# A two-helix minibinder against an RNA polymerase sigma-70 factor

The site on this RNA polymerase sigma-70 factor mixes two kinds of chemistry. Its helices present leucines and aromatic rings interspersed with arginines and lysines, so a binder has to cover nonpolar surface while accommodating the charges beside it. The starting design is a minibinder of 66 residues.

Target sequence: MLNRIAEGDEQAFRTVYEQYAGQMYHNALRFTKHPEWARDLTQEIFFRIWTSRRKLREVERFDAYLYVVARNCIFNELKKQLPLSGSNEFLEAYLQYDHAAVHDSVEAKDLESRLMAAIAGLPQQMQTVFRLSRFEGLTHDQIAERMNISPTTSKSYIVRALLSIRKQLAQQGDTLLCLSWLLFQAR

Starting binder: SKELEERLQALVDLYLRIDQMIRDNFEDLQTAGGKDRRMIIDMIRDLNKLLTQVDHMIEAVEAAMQ

This is the structural model for those sequences.
Amino acid sequence: MLNRIAEGDEQAFRTVYEQYAGQMYHNALRFTKHPEWARDLTQEIFFRIWTSRRKLREVERFDAYLYVVARNCIFNELKKQLPLSGSNEFLEAYLQYDHAAVHDSVEAKDLESRLMAAIAGLPQQMQTVFRLSRFEGLTHDQIAERMNISPTTSKSYIVRALLSIRKQLAQQGDTLLCLSWLLFQAR
Amino acid sequence: SKELEERLQALVDLYLRIDQMIRDNFEDLQTAGGKDRRMIIDMIRDLNKLLTQVDHMIEAVEAAMQ
Repeated sequence: MLNRIAEGDEQAFRTVYEQYAGQMYHNALRFTKHPEWARDLTQEIFFRIWTSRRKLREVERFDAYLYVVARNCIFNELKKQLPLSGSNEFLEAYLQYDHAAVHDSVEAKDLESRLMAAIAGLPQQMQTVFRLSRFEGLTHDQIAERMNISPTTSKSYIVRALLSIRKQLAQQGDTLLCLSWLLFQAR
Repeated sequence: SKELEERLQALVDLYLRIDQMIRDNFEDLQTAGGKDRRMIIDMIRDLNKLLTQVDHMIEAVEAAMQ
């Protein structure tokens, strides 16, 4: 099937599209949370598979290849929102297939203690903005009014707080789990 | 300069958008199993790699503003 598509067989491609398009839409929707974006991504994924179809001769697992193409389409869309820079070369270097397993066996209490220590180590104004935003759920406009700062400053403090936390926990190898705990606390 | 301040704001807004995508995917991870769980974890990992690049760009812009 894949070798026929690689040689330009449009009927073979249509068969694969009909088989996988629903799954791709579902996966795109899970990652983006936006139905229109997920629909556009699904179309872009299959357009890229067709235009690069000769690569299919070297593909052993088509579902894994679909994931790589989908990931690259998402990153290309996010890339359009970046100012022009060298970041495009970084993203293109990660276009290759990679499915590394991730284990989530870290103890919850130890992670929570490390997160709270990282938050407590922030400069006081950043710590306050982070807590109001993530633990109390205030908008940047509400934080700006309460703290007599601009909404732009509130956004910058959140980003700098996240940067500091990520760097501290990355030295300990816990970046993914740290973000999991930040998600639970922000709810 | 004014250009650097506008670039910084665009990078901050992008950072927060990617962070929101990561948080939404972590929420889905709580109920996901099997292959879906691994795909969600891989997406979160890749989004974190992109945030690291955005961090470097923010630091570069901030250094240029000094």

All structures here are predicted, and every effect on binding is judged from a model's assessment of the interface, with nothing measured. Substitutions are always in the binder. Each variant is built on and compared with the reference, meaning the best design so far.

## Contacts along both helices

The first variant is R7Q/D24P/Q53N. In the starting binder, R7 rests against target P83, D24 against target K33, and Q53 against target F90. Predicted affinity falls, and the starting design remains the reference. The variant cannot be placed reliably on the target. Proline may disturb helix 1, but its effect cannot be separated from those of the other substitutions.

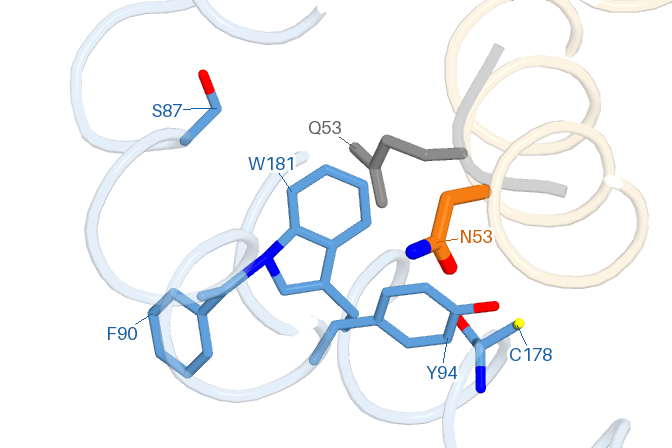
Q53N near target F90, Y94 and W181, with the old side chain in gray, the new one in orange and target residues in blue. Only one of the repeated predictions is pictured each time, with dashes for its possible hydrogen bonds; the description keeps to bonds found in a majority of the models.

D19R reverses the charge of a helix 1 aspartate that forms a salt bridge with target R134. This variant is expected to be a weaker binder and is set aside. Its binding geometry is uncertain, though replacing an attractive ion pair with neighboring arginines is a plausible cause.

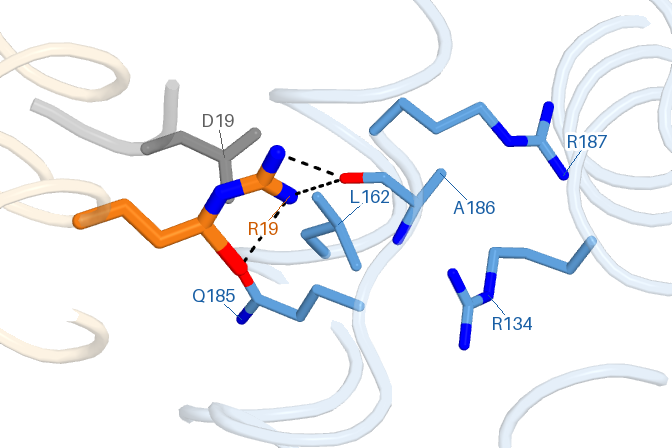
D19R with target R134, L162 and R187.

On helix 2, L50Y replaces a leucine lying against target L78 and L91. Predicted affinity rises, and the variant becomes the reference. The tyrosine keeps those contacts, reaches target F75 and hydrogen bonds to the target backbone at L78 and K79. Binder K49 also gains a contact with target Y97. Tyrosine probably suits this spot because its ring extends the nonpolar packing while its hydroxyl finds a polar partner.

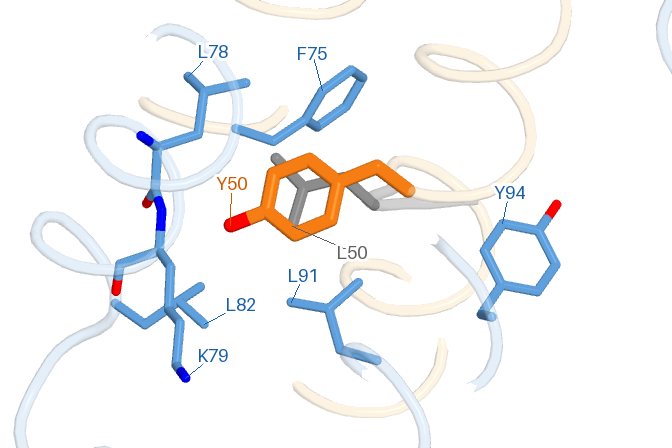
L50Y among target F75, L78, K79 and L91.

L14M/E27Q/E62Q alters both helices. Binder L14 sits against target Q81 and L82, E27 grazes target R187, and E62 pairs with target R160. The combination is computed to be unfavorable and is dropped. No dependable pose emerges. Removing acids near target arginines could be responsible, but so could the methionine.

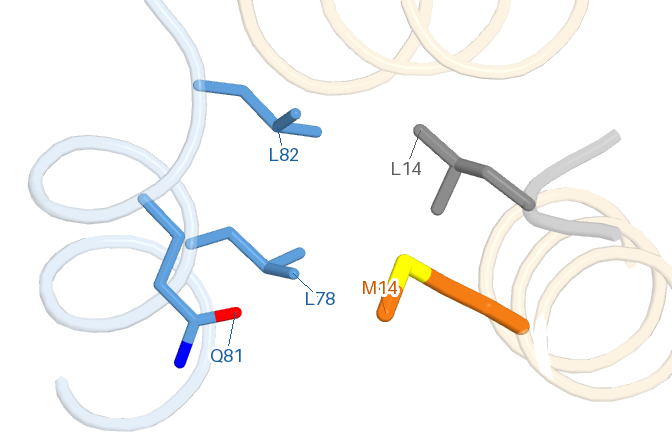
L14M beside target L78, Q81 and L82.

## Charged positions on helix 2

R38K exchanges one basic residue for another where the reference makes no persistent target contact. Predicted binding is essentially unchanged, so R38 stays. The lysine finds no steady partner either, which fits the neutral result, although binder L14 loses its contact with target Q81.

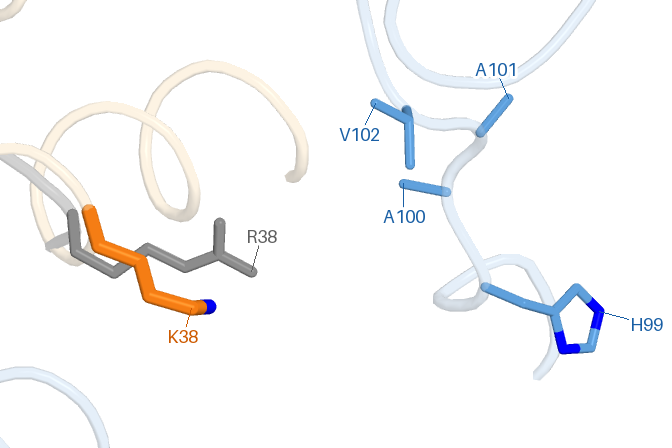
R38K near target H99, A100, A101 and V102.

Binder D55 touches target L163 and forms a salt bridge with target R166, and D55K reverses its charge. Predicted affinity falls steeply, leaving the reference as it is. The model offers no trustworthy placement, but the lysine would presumably both break the ion pair and repel the arginine.

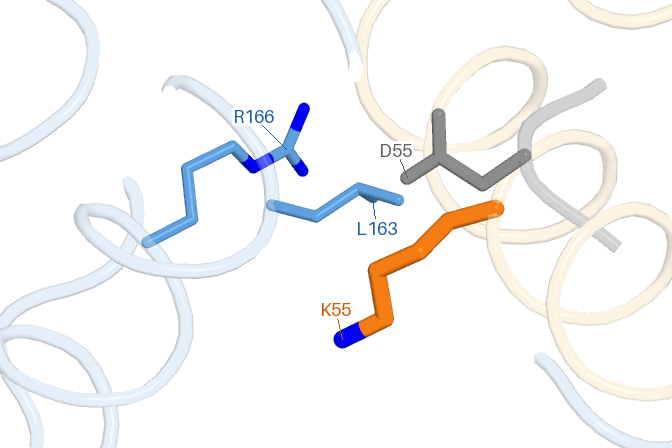
D55K with target L163 and R166.

K35W puts a large aromatic group early in helix 2. The lysine pairs with target D63 in the starting design but has no stable partner in the current reference. The variant is expected to be a much stronger binder and takes over as the reference, carrying K35W/L50Y.

The tryptophan settles against target Q23, M24 and Y67, and the binder shifts. Binder D36 and M39 now engage target N27, and R38 meets target Y67, while binder L14, I18 and M21 give up contacts. The gain probably reflects both burial of the indole ring and the reseating of helix 2.

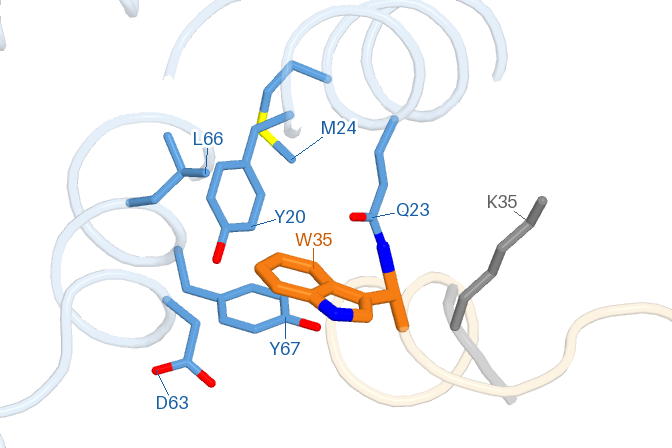
K35W among target Q23, M24, D63 and Y67, with the old binder superimposed on the new pose.

D55E lengthens the acid facing target L163 and R166 by one methylene. Predicted binding is weaker, and aspartate is retained. Glutamate preserves the salt bridge, but elsewhere binder F26, R45 and N48 lose their respective contacts with target F184, D174 and S180. Fitting the longer side chain may disturb the surrounding interface, suggesting that reach matters here as well as charge.

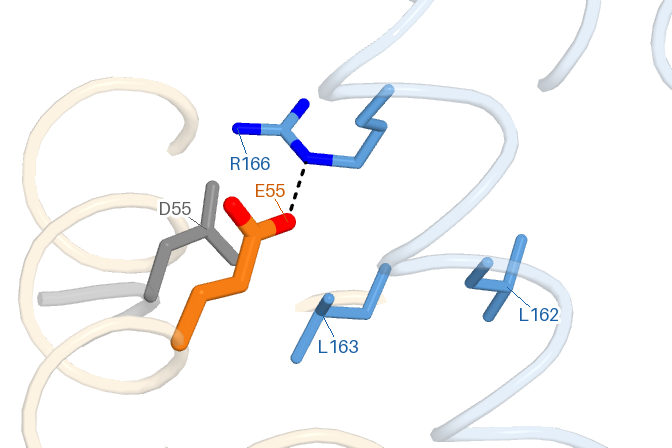
D55E beside target L162, L163 and R166.

## The target surfaces around L82 and Y67

L14F enlarges a helix 1 leucine that now only skims target L82, P83 and L84. The substitution is computed to be unfavorable, so the reference stands. The ring does meet target L82, and some contacts form elsewhere, but binder R38 loses its packing with target Y67, as do I58 and E59 with target L163. Those losses may outweigh the gains.

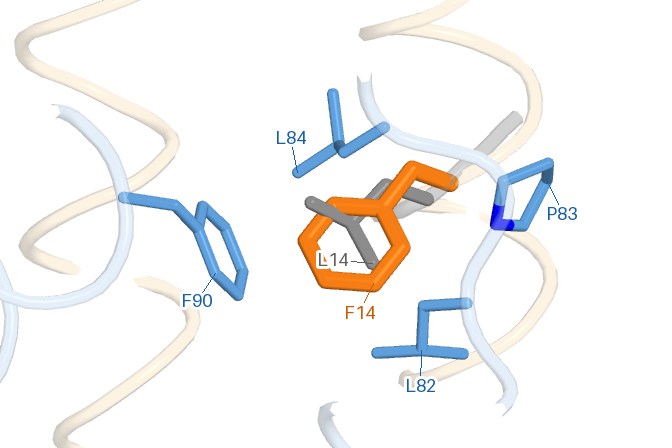
L14F near target L82, P83, L84 and F90.

W35H places a smaller, more polar ring where tryptophan covers target Q23, M24 and Y67. Predicted affinity falls sharply, and W35 is kept. The histidine instead hydrogen bonds to target D63, and the binder moves. Contacts form with target L78, but binder D36, R38 and M39 lose their hold on target N27 and Y67. A polar contact apparently cannot replace the broad indole surface.

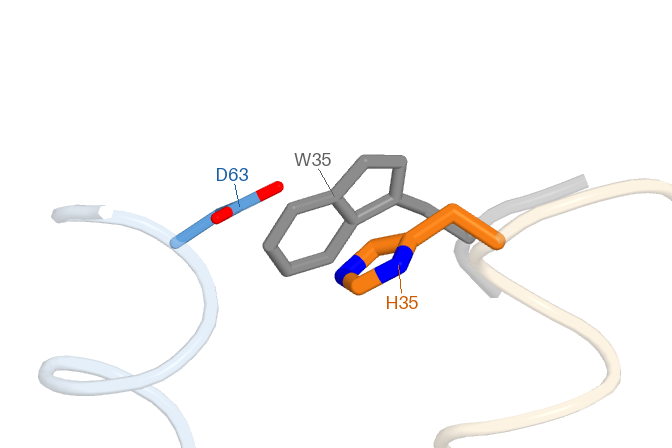
W35H and target D63, with the old binder overlaid on the new pose.

In D46W, tryptophan replaces an aspartate that only brushes target F75. Predicted affinity holds about level, and the reference does not change. The new ring lies against target L78, L82 and L91, so the contacts do not explain the lack of benefit.

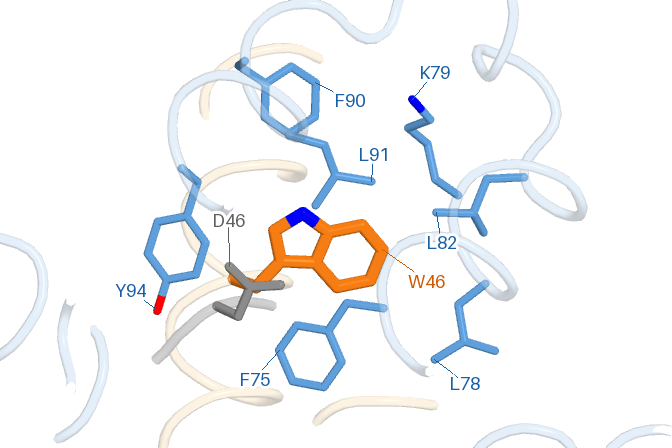
D46W among target F75, L78, L82 and L91.

D36N neutralizes an aspartate that hydrogen bonds to target H26 and N27. The result is expected to be a weaker binder and is not carried forward. Asparagine makes only glancing contact with these residues and target Q23. Binder Y50 gains target F90, while E59 loses target L163. The charged carboxylate is probably the better hydrogen bond acceptor for this polar patch.

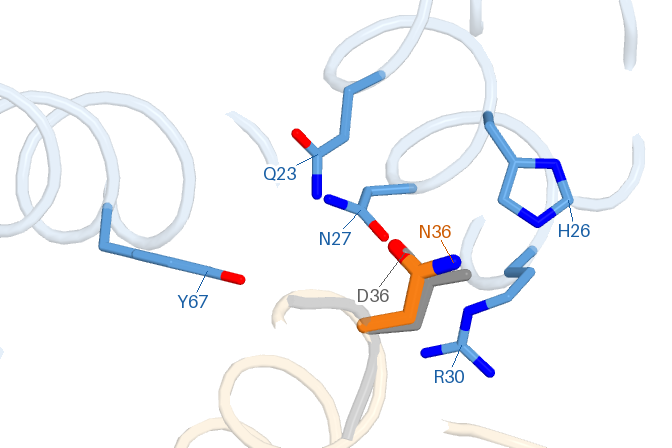
D36N with target Q23, H26, N27 and R30.

R17F/D28Q/W35E changes two lightly engaged binder residues, R17 near target L82 and D28 near target R30 and K33, along with the tryptophan on target Q23, M24 and Y67. Predicted binding is far weaker, and the variant is discarded. In a shifted pose, F17 meets target F31, R71 and I74, Q28 grazes target V68, and E35 has no lasting partner. Binder D36, R38 and M39 lose the same contacts as with W35H. That parallel points toward the missing tryptophan, although this variant does not isolate it.

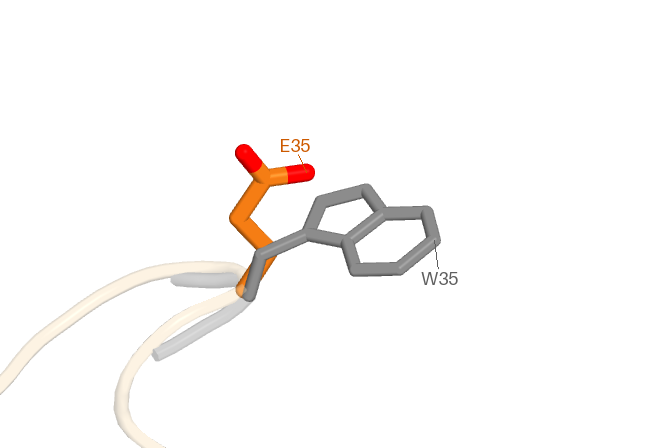
W35E with the old binder laid over the new pose and no target residue near enough to draw.

L14F/D46W/Q53E combines substitutions at loosely engaged positions. Binder L14 skims target residues 82 to 84, D46 brushes target F75, and Q53 has no consistent contact. Predicted binding is stronger, making this the reference.

F14 lies against target L82 and L84, while W46 nestles among target F75, L78, K79, L82, L91 and L95. E53 still lacks a steady partner, and binder R45 gains target Y94. Since L14F alone is computed to be unfavorable and D46W alone neutral, the credit belongs to the set. The rings may cooperate around target L82, but Q53E is not tested separately and may also contribute.

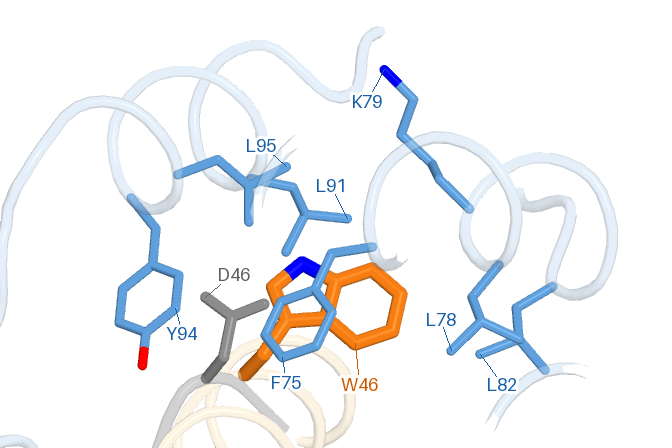
D46W surrounded by target F75, L78, K79, L82, L91 and L95.

W46F shrinks the ring that spans target F75, L78, K79, L82, L91 and L95. Predicted affinity falls, so tryptophan stays. Phenylalanine keeps target F75 and L91 and touches target Y94, but no longer reaches the rest. In this background, the patch seems to reward the larger ring.

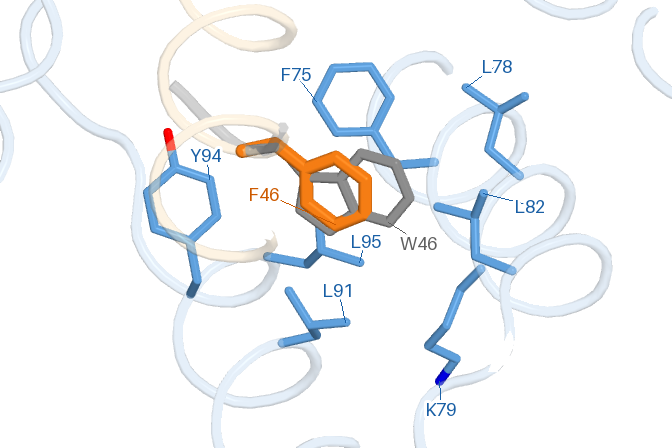
W46F with target F75, L78, L91, Y94 and L95.

## The whole interface

The best design is L14F/K35W/D46W/L50Y/Q53E. It has a confidently modelled interface and is expected to be a much stronger binder than the starting design.

Final binder: SKELEERLQALVDFYLRIDQMIRDNFEDLQTAGGWDRRMIIDMIRWLNKYLTEVDHMIEAVEAAMQ

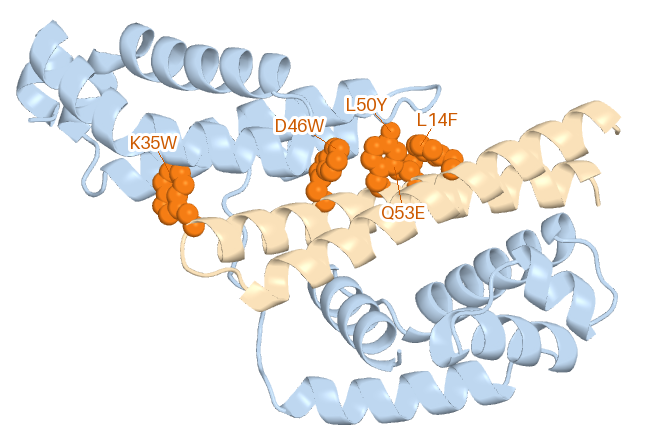
The final complex, with the target in pale blue, the binder in pale orange and side chains that differ from the start as orange spheres.

The predictions favor large aromatic side chains along helix 2. The clearest case is tryptophan at binder position 35, against target Q23, M24 and Y67. Tryptophan at 46 fills the patch around target F75 and L91, with a predicted benefit seen only alongside F14 and E53. Tyrosine is preferred to leucine at 50, and in the final pose it packs against target L82 and L84 and hydrogen bonds to the backbone of L82.

Around these rings, the predictions favor aspartates at binder position 19 for target R134, at 36 for target N27 and R30, and at 55 for target R166. They argue against positive charge at 19 or 55, a longer acid at 55, a neutral amide at 36, a smaller polar or charged residue at 35, phenylalanine in place of W46, and L14F on its own.